# Mutating a minibinder against a fibronectin type-III domain protein

The target is a fibronectin type-III domain-containing protein from Caldanaerobacter subterraneus subsp. tengcongensis.

Target sequence: MTVPDEPVGFWVESIPGNDHTLLLTWSETKGAKYYEIYLVSDSTYKFIASTDKLEYYVTNLSPNTKYTFALIAVNELGPSNFVTASSTTDRGGHHHHHH

Starting binder sequence: MLSTEHLGKSPEIDENGEDVIVHRFILRKGGIELPFTVEYSAYASVLEAHKIVRKKINEYRKELDALVAAAAQ

Structure prediction before any mutation:
Amino acid sequence: MTVPDEPVGFWVESIPGNDHTLLLTWSETKGAKYYEIYLVSDSTYKFIASTDKLEYYVTNLSPNTKYTFALIAVNELGPSNFVTASSTTDRGGHHHHHH
Amino acid sequence: MLSTEHLGKSPEIDENGEDVIVHRFILRKGGIELPFTVEYSAYASVLEAHKIVRKKINEYRKELDALVAAAAQ
């Protein structure tokens, strides 16, 4: 038995019309019990959340701004290696398109 | 450490005239960058689109791993 494999398929998506939120998604990781999400800034890691799901919405972000996140999988033996992903929030202006 | 940068997405028309969404990415590992794109039907569900993107990221990660290994020799 070992710590989990590093997460795969981790990416960050901007949300059209929402300039303050990014969506993080990833694939289920072999050996993982849950995941931890961190904000990466200047070689520091700020804890954001733990989840057993495969997605997370990060809110209260600035518009038109690149953000980098780190993700680990965790089990009873400890954490996996980190992987990172980045994207840029949508531009400012609160347009909501409806049918 | 593996890094995945999402540069953005745009609507496009493929070689068969079908509406698609194209995402642009850069994977980075070991000082090597691997740019790539992922496309899917503009009419795909969010769930299906996300599955396609994650699958492609994993495929290109394996390609990048091979490039990193080759560069280390």

Every structure and binding effect described here is a computer prediction, not a measurement.

## 1. Binder positions 2 and 53

Q: Does mutating leucine 2 to methionine and valine 53 to leucine make the starting design a weaker binder?

A: Yes, it is predicted to be far weaker. Originally, loop residue Leu2 hydrogen-bonds through its backbone to the target's Thr84, and Val53, on the helix, rests against the target's Trp11. The mutant cannot be placed reliably on the target. A larger leucine may crowd Trp11, but the effects of the two mutations cannot be separated.

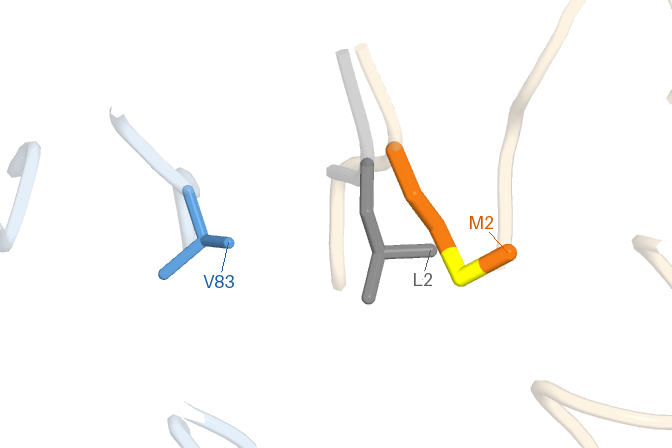
Leucine 2 to methionine near the target's Val83, with the old side chain in gray, the new one in orange and target residues in blue. Only one of the repeated predictions is pictured each time, with dashes for its possible hydrogen bonds; the text counts only contacts that most of the models share.

## 2. Binder position 53

Q: Is binding lost with valine 53 to threonine?

A: Yes, predicted binding declines sharply. Again no trustworthy binding arrangement emerges. Threonine has nearly the shape of valine but replaces a methyl group with a hydroxyl, which suggests that this spot against the target's Trp11 needs a nonpolar surface. The starting design remains the current lead.

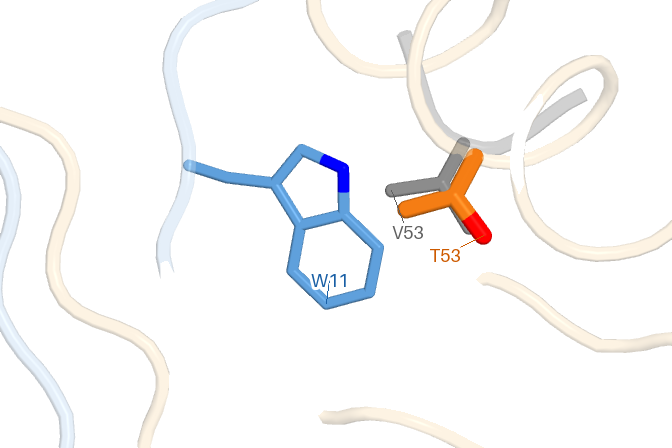
Valine 53 to threonine beside the target's Trp11.

## 3. Binder position 6

Q: Suppose histidine 6 were mutated to arginine. What would happen to binding?

A: It would probably weaken greatly. His6, on the binder's first strand, touches the target's Trp11 and hydrogen-bonds to Ser86, Ser87 and the backbone of Val12. Arginine keeps most of this and reaches the target's Glu13 and Ser14, but loses the Val12 bond. Although new contacts also appear elsewhere, they apparently cannot replace the fit of the compact histidine ring. The mutation is dropped.

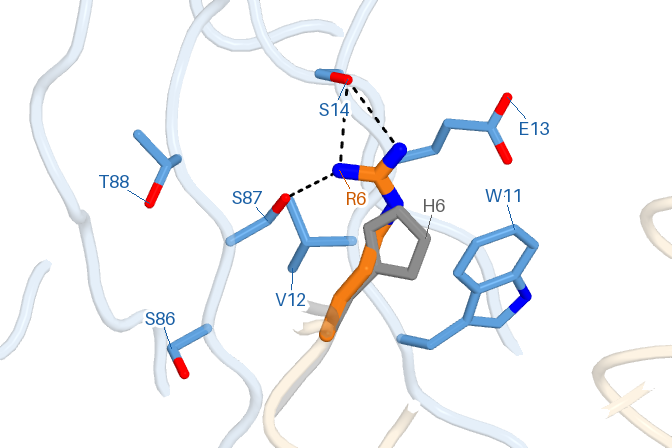
Histidine 6 to arginine among the target's Trp11, Val12, Glu13, Ser14, Ser86 and Ser87.

## 4. Binder position 46

Q: Does valine 46 to arginine make for a weaker binder?

A: No, it is predicted to be stronger. Val46, on the helix, has no lasting contact with the target, while arginine just grazes the target's Leu23, Glu55 and Tyr57. A positive charge near Glu55 may help, though such light contact does not fully explain the gain. Binder Leu2 gives up a hydrogen bond to the target's Thr84. This mutant becomes the current lead.

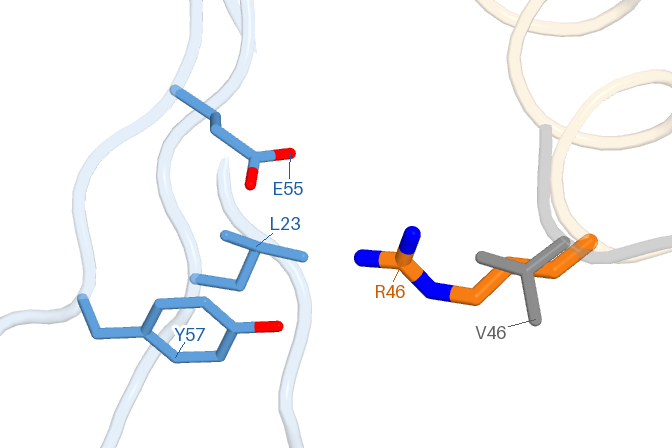
Valine 46 to arginine near the target's Leu23, Glu55 and Tyr57.

## 5. Binder position 23

Q: Is binding lost with histidine 23 to arginine?

A: No, the model shows a gain. His23, on the second strand, lies against the target's Trp11. Arginine preserves that contact and adds a salt bridge to the target's Glu13, displacing the one from binder Lys9. Its long chain and charged tip plausibly suit neighboring aromatic and acidic residues. Arg23 joins Arg46 in the current lead.

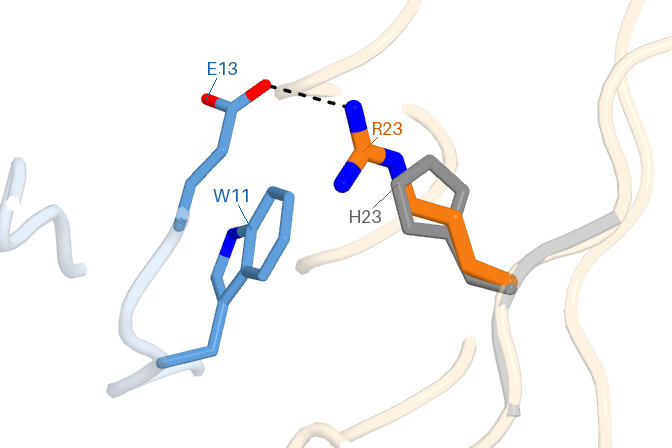
Histidine 23 to arginine beside the target's Trp11 and Glu13.

## 6. Binder position 4

Q: Suppose threonine 4 were mutated to isoleucine. How would binding respond?

A: It would probably be much weaker. Either residue, in the first strand, makes backbone hydrogen bonds with the target's Thr84 and Ser86 and touches Ala85, so the local contacts do not explain the drop. Elsewhere some contacts form, while binder Arg23 fits less closely against the target's Glu13 and binder Ile57 leaves the target's Gly9. Thr4 stays.

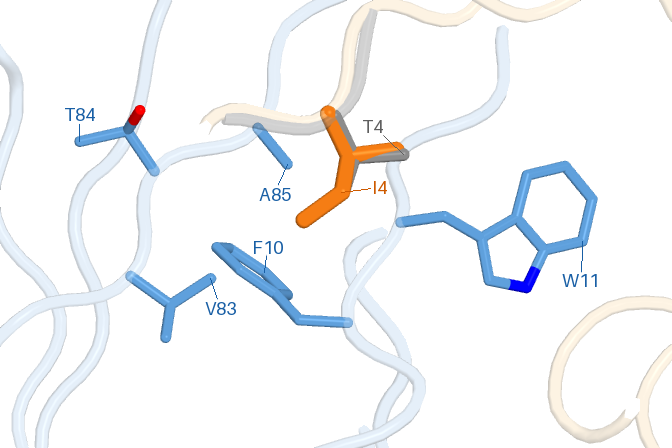
Threonine 4 to isoleucine with the target's Phe10, Trp11, Val83, Thr84 and Ala85.

## 7. Binder positions 29 and 47

Q: Do lysine 29 to arginine and leucine 47 to aspartate together weaken the binder?

A: No, they are predicted to strengthen it. Lys29, on the second strand, has no stable partner on the target, whereas arginine forms a salt bridge with the target's Glu6. Helix position 47 makes no lasting target contact before or after. The bridge is a plausible cause, but neither mutation is tested alone. Both enter the current lead.

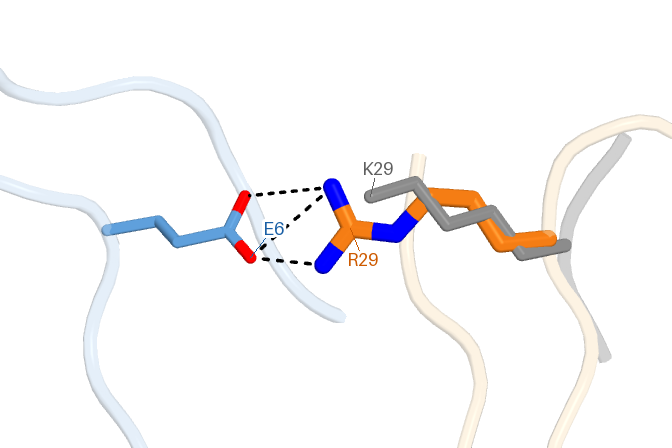
Lysine 29 to arginine beside the target's Glu6.

## 8. Binder positions 2 and 23

Q: Is binding lost with leucine 2 to serine plus arginine 23 to glutamate?

A: Yes, computed binding falls steeply. The mutant has no convincing placement on the target. Glutamate would put a negative charge where Arg23 pairs with the target's Glu13, so repulsion is a reasonable suspect. Serine could also unsettle the loop whose backbone bonds to the target's Thr84. Neither mutation is kept.

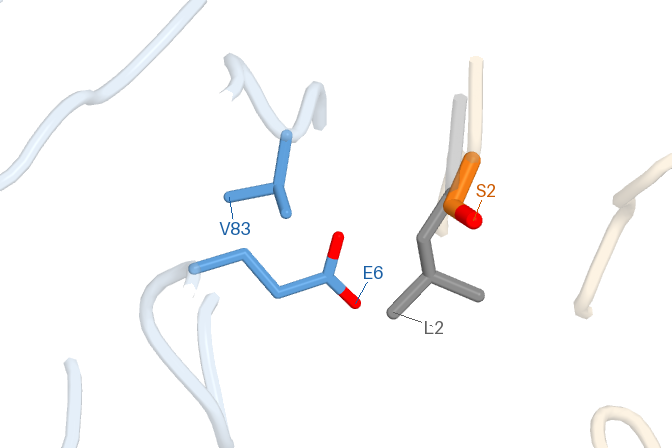
Leucine 2 to serine, laid onto the earlier design's pose, with the target's Glu6 and Val83.

## 9. Binder position 29

Q: Suppose arginine 29 were mutated to glycine. What would happen to binding?

A: It would likely weaken a great deal. The salt bridge from position 29 to the target's Glu6 disappears, although binder Arg61 takes up that partner. Binder Thr4 also loses touch with the target's Ala85. Beyond removing a charge, flexible glycine may loosen the second strand. The current lead keeps Arg29.

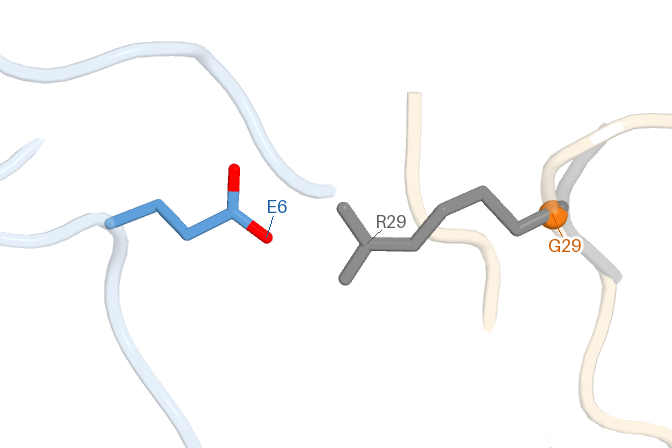
Arginine 29 to glycine near the target's Glu6.

## 10. Binder positions 2 and 6

Q: Do leucine 2 to isoleucine and histidine 6 to phenylalanine make a weaker binder?

A: Yes, much weaker in the prediction. Ile2 keeps its backbone bonding to the target's Thr84 and adds contact with Val83. Phe6 sits against the target's Trp11, Glu13 and Ser87, but its ring cannot make histidine's side-chain hydrogen bonds to Val12 and Ser87. That loss may matter most, though the pairing leaves it unproven. Both mutations are discarded.

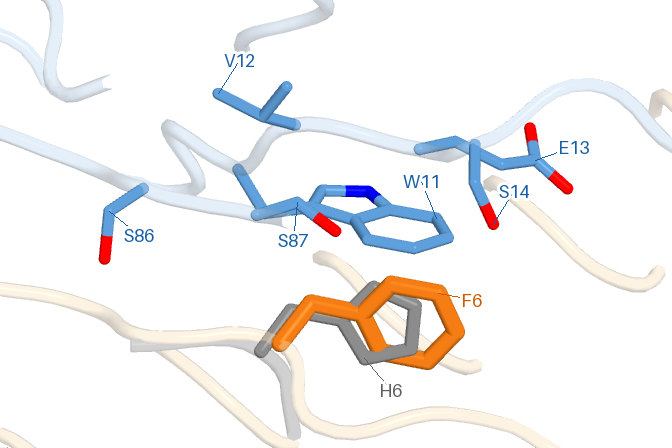
Histidine 6 to phenylalanine among the target's Trp11, Val12, Glu13, Ser86 and Ser87.

## 11. Binder positions 6 and 29

Q: Is binding lost with histidine 6 to asparagine plus arginine 29 to leucine?

A: Yes, modelled binding declines. Asn6 still bonds to the target's Val12 and Ser86, but loses the Trp11 contact and hydrogen bonding to Ser87. Leu29 cannot bridge to the target's Glu6, and binder Arg61 again steps in. Either mutation could be responsible, and neither is kept. The milder drop than with Gly29 hints that glycine costs more than the salt bridge alone.

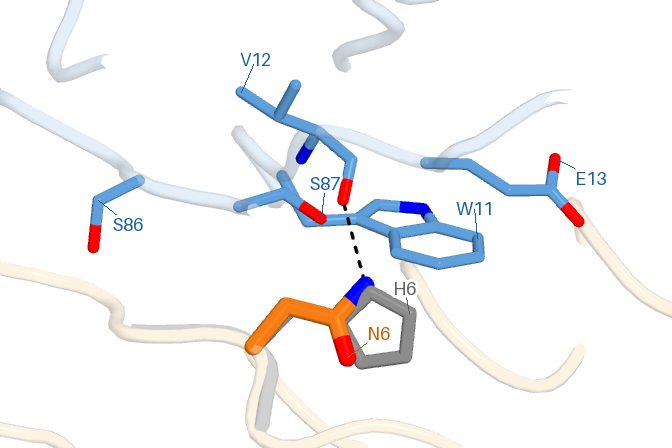
Histidine 6 to asparagine with the target's Trp11, Val12, Ser86 and Ser87.

## 12. Binder position 6

Q: Suppose histidine 6 were mutated to leucine. How would binding respond?

A: It would probably weaken. Leucine touches the target's Trp11 and Ser87 and retains the backbone bond to Ser86, but hydrogen bonding to Val12 and Ser87 is gone. Filling the space seems insufficient: histidine offers both a ring to lay against Trp11 and well-placed polar atoms. His6 stays.

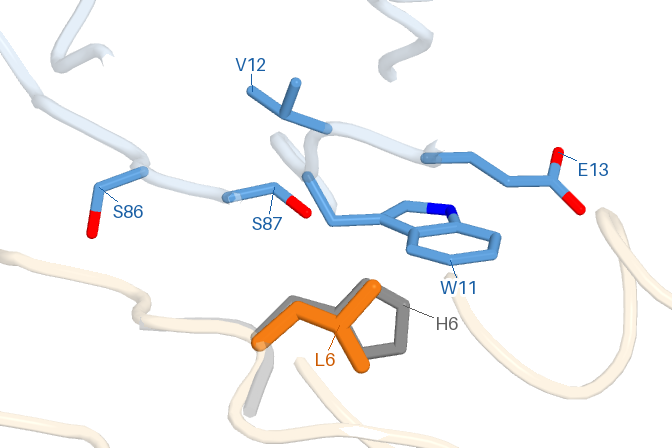
Histidine 6 to leucine with the target's Trp11, Val12, Ser86 and Ser87.

## 13. Binder position 25

Q: Does phenylalanine 25 to glycine make for a weaker binder?

A: Yes, it is expected to be far weaker. Phe25, on the second strand, presses against the target's Trp11, and glycine removes that contact. Binder Thr4 and Phe36 now touch Trp11, while binder His50 lets go of it. The rearrangement probably cannot make up for a missing aromatic ring and a more flexible strand. Phe25 is retained.

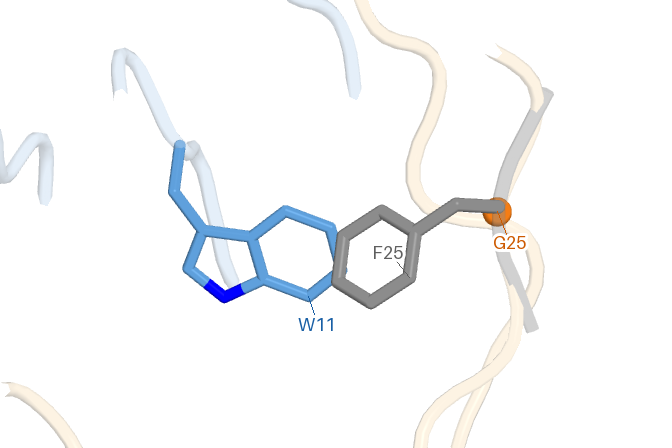
Phenylalanine 25 to glycine beside the target's Trp11.

## 14. Binder positions 5 and 23

Q: Is binding lost with glutamate 5 to lysine plus arginine 23 to methionine?

A: Yes, predicted binding drops heavily. Glu5, on the first strand, forms a salt bridge with the target's Lys66, and lysine sets two positive charges side by side instead. Met23 still touches the target's Trp11 but cannot pair with Glu13, which returns to binder Lys9. Both changes look unfavorable, though their shares are unknown. The current lead stands.

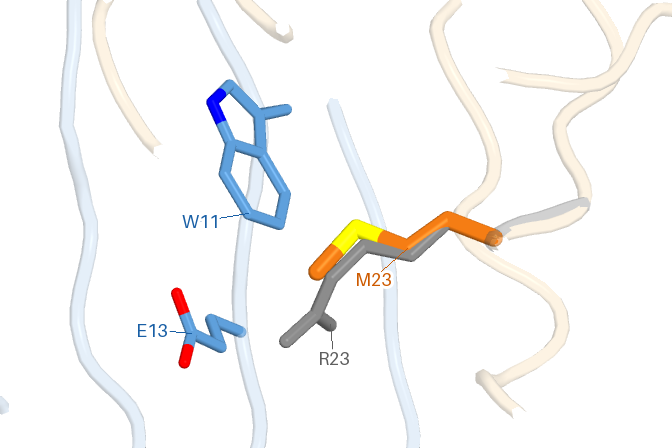
Arginine 23 to methionine beside the target's Trp11 and Glu13.

## 15. Binder position 54

Q: Suppose arginine 54 were mutated to histidine. What would happen to binding?

A: Probably little change at all. Arg54, on the helix, lies along the target's Gly9, Trp26 and Ser27. Histidine keeps Trp26 and trades the others for contact and a hydrogen bond with the target's Thr25. Binder Arg46 also gains a hydrogen bond to the target's Tyr57. The exchange appears roughly even, and the current lead keeps Arg54.

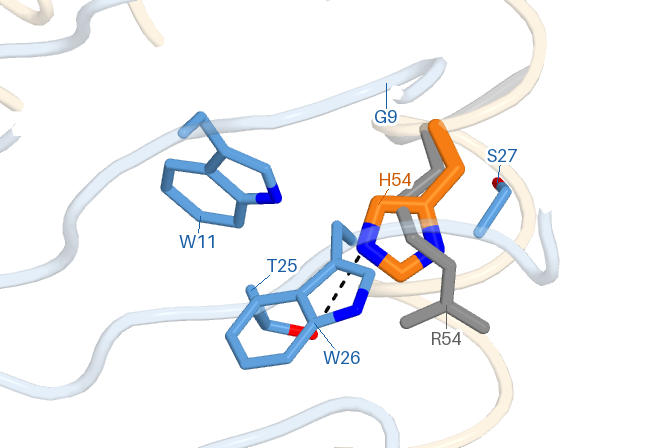
Arginine 54 to histidine near the target's Gly9, Thr25, Trp26 and Ser27.

## 16. Binder positions 54 and 69

Q: Do arginine 54 to alanine and alanine 69 to lysine weaken the binder?

A: No, predicted binding is about equivalent. Ala54 only brushes the target's Gly9 and Ser27 and no longer reaches Trp26. Helix position 69 has no persistent target contact with either residue. Together with the histidine result, this suggests that Arg54 contributes little, although Lys69 could mask a loss. Neither mutation is adopted.

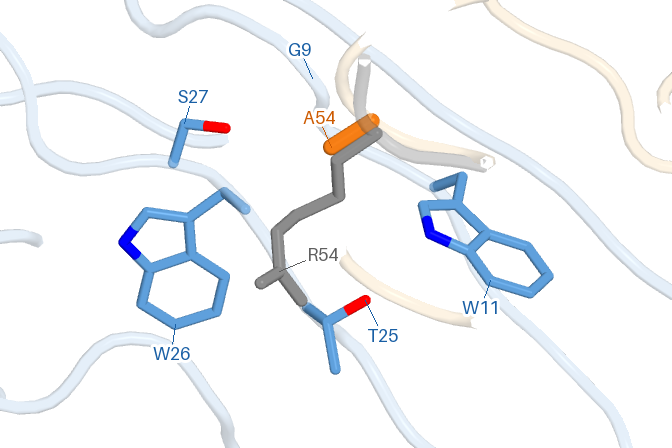
Arginine 54 to alanine near the target's Gly9, Thr25, Trp26 and Ser27.

## The final design and what the target wants

The best design is mutant 7, which carries histidine 23 to arginine, lysine 29 to arginine, valine 46 to arginine and leucine 47 to aspartate. It is predicted to bind far better than the start, with a confidently modelled interface.

Final binder sequence: MLSTEHLGKSPEIDENGEDVIVRRFILRRGGIELPFTVEYSAYASRDEAHKIVRKKINEYRKELDALVAAAAQ

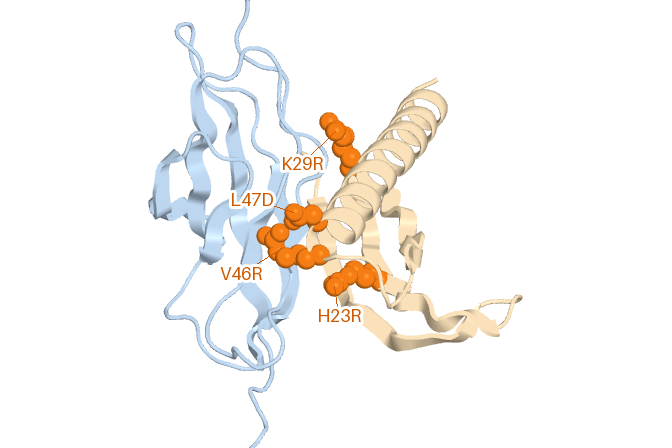
The whole final complex, with the target in pale blue, the binder in pale orange and side chains that differ from the start as orange spheres.

The predictions favor a binder whose residues 2, 4 and 6 pair through the backbone with the target's strand at Thr84 and Ser86. They favor threonine over isoleucine at position 4, and histidine at position 6, where it combines Trp11 contact with hydrogen bonds to the target's Val12 and Ser87. The target's Trp11 is the hub, best served by aromatic Phe25 and small, nonpolar Val53, with binder Arg23, His50 and Ile57 alongside.

Around that hub, the predictions favor complementary charges. In the final model, binder Arg23, Arg29 and Arg46 pair with the target's Glu13, Glu6 and Glu55, respectively, and binder Glu5 pairs with the target's Lys66. Binder position 54 appears tolerant.

The changes to avoid are replacing His6, making position 53 polar, putting glycine at 25 or 29 and, judging from paired mutations, reversing the charge at 5 or 23.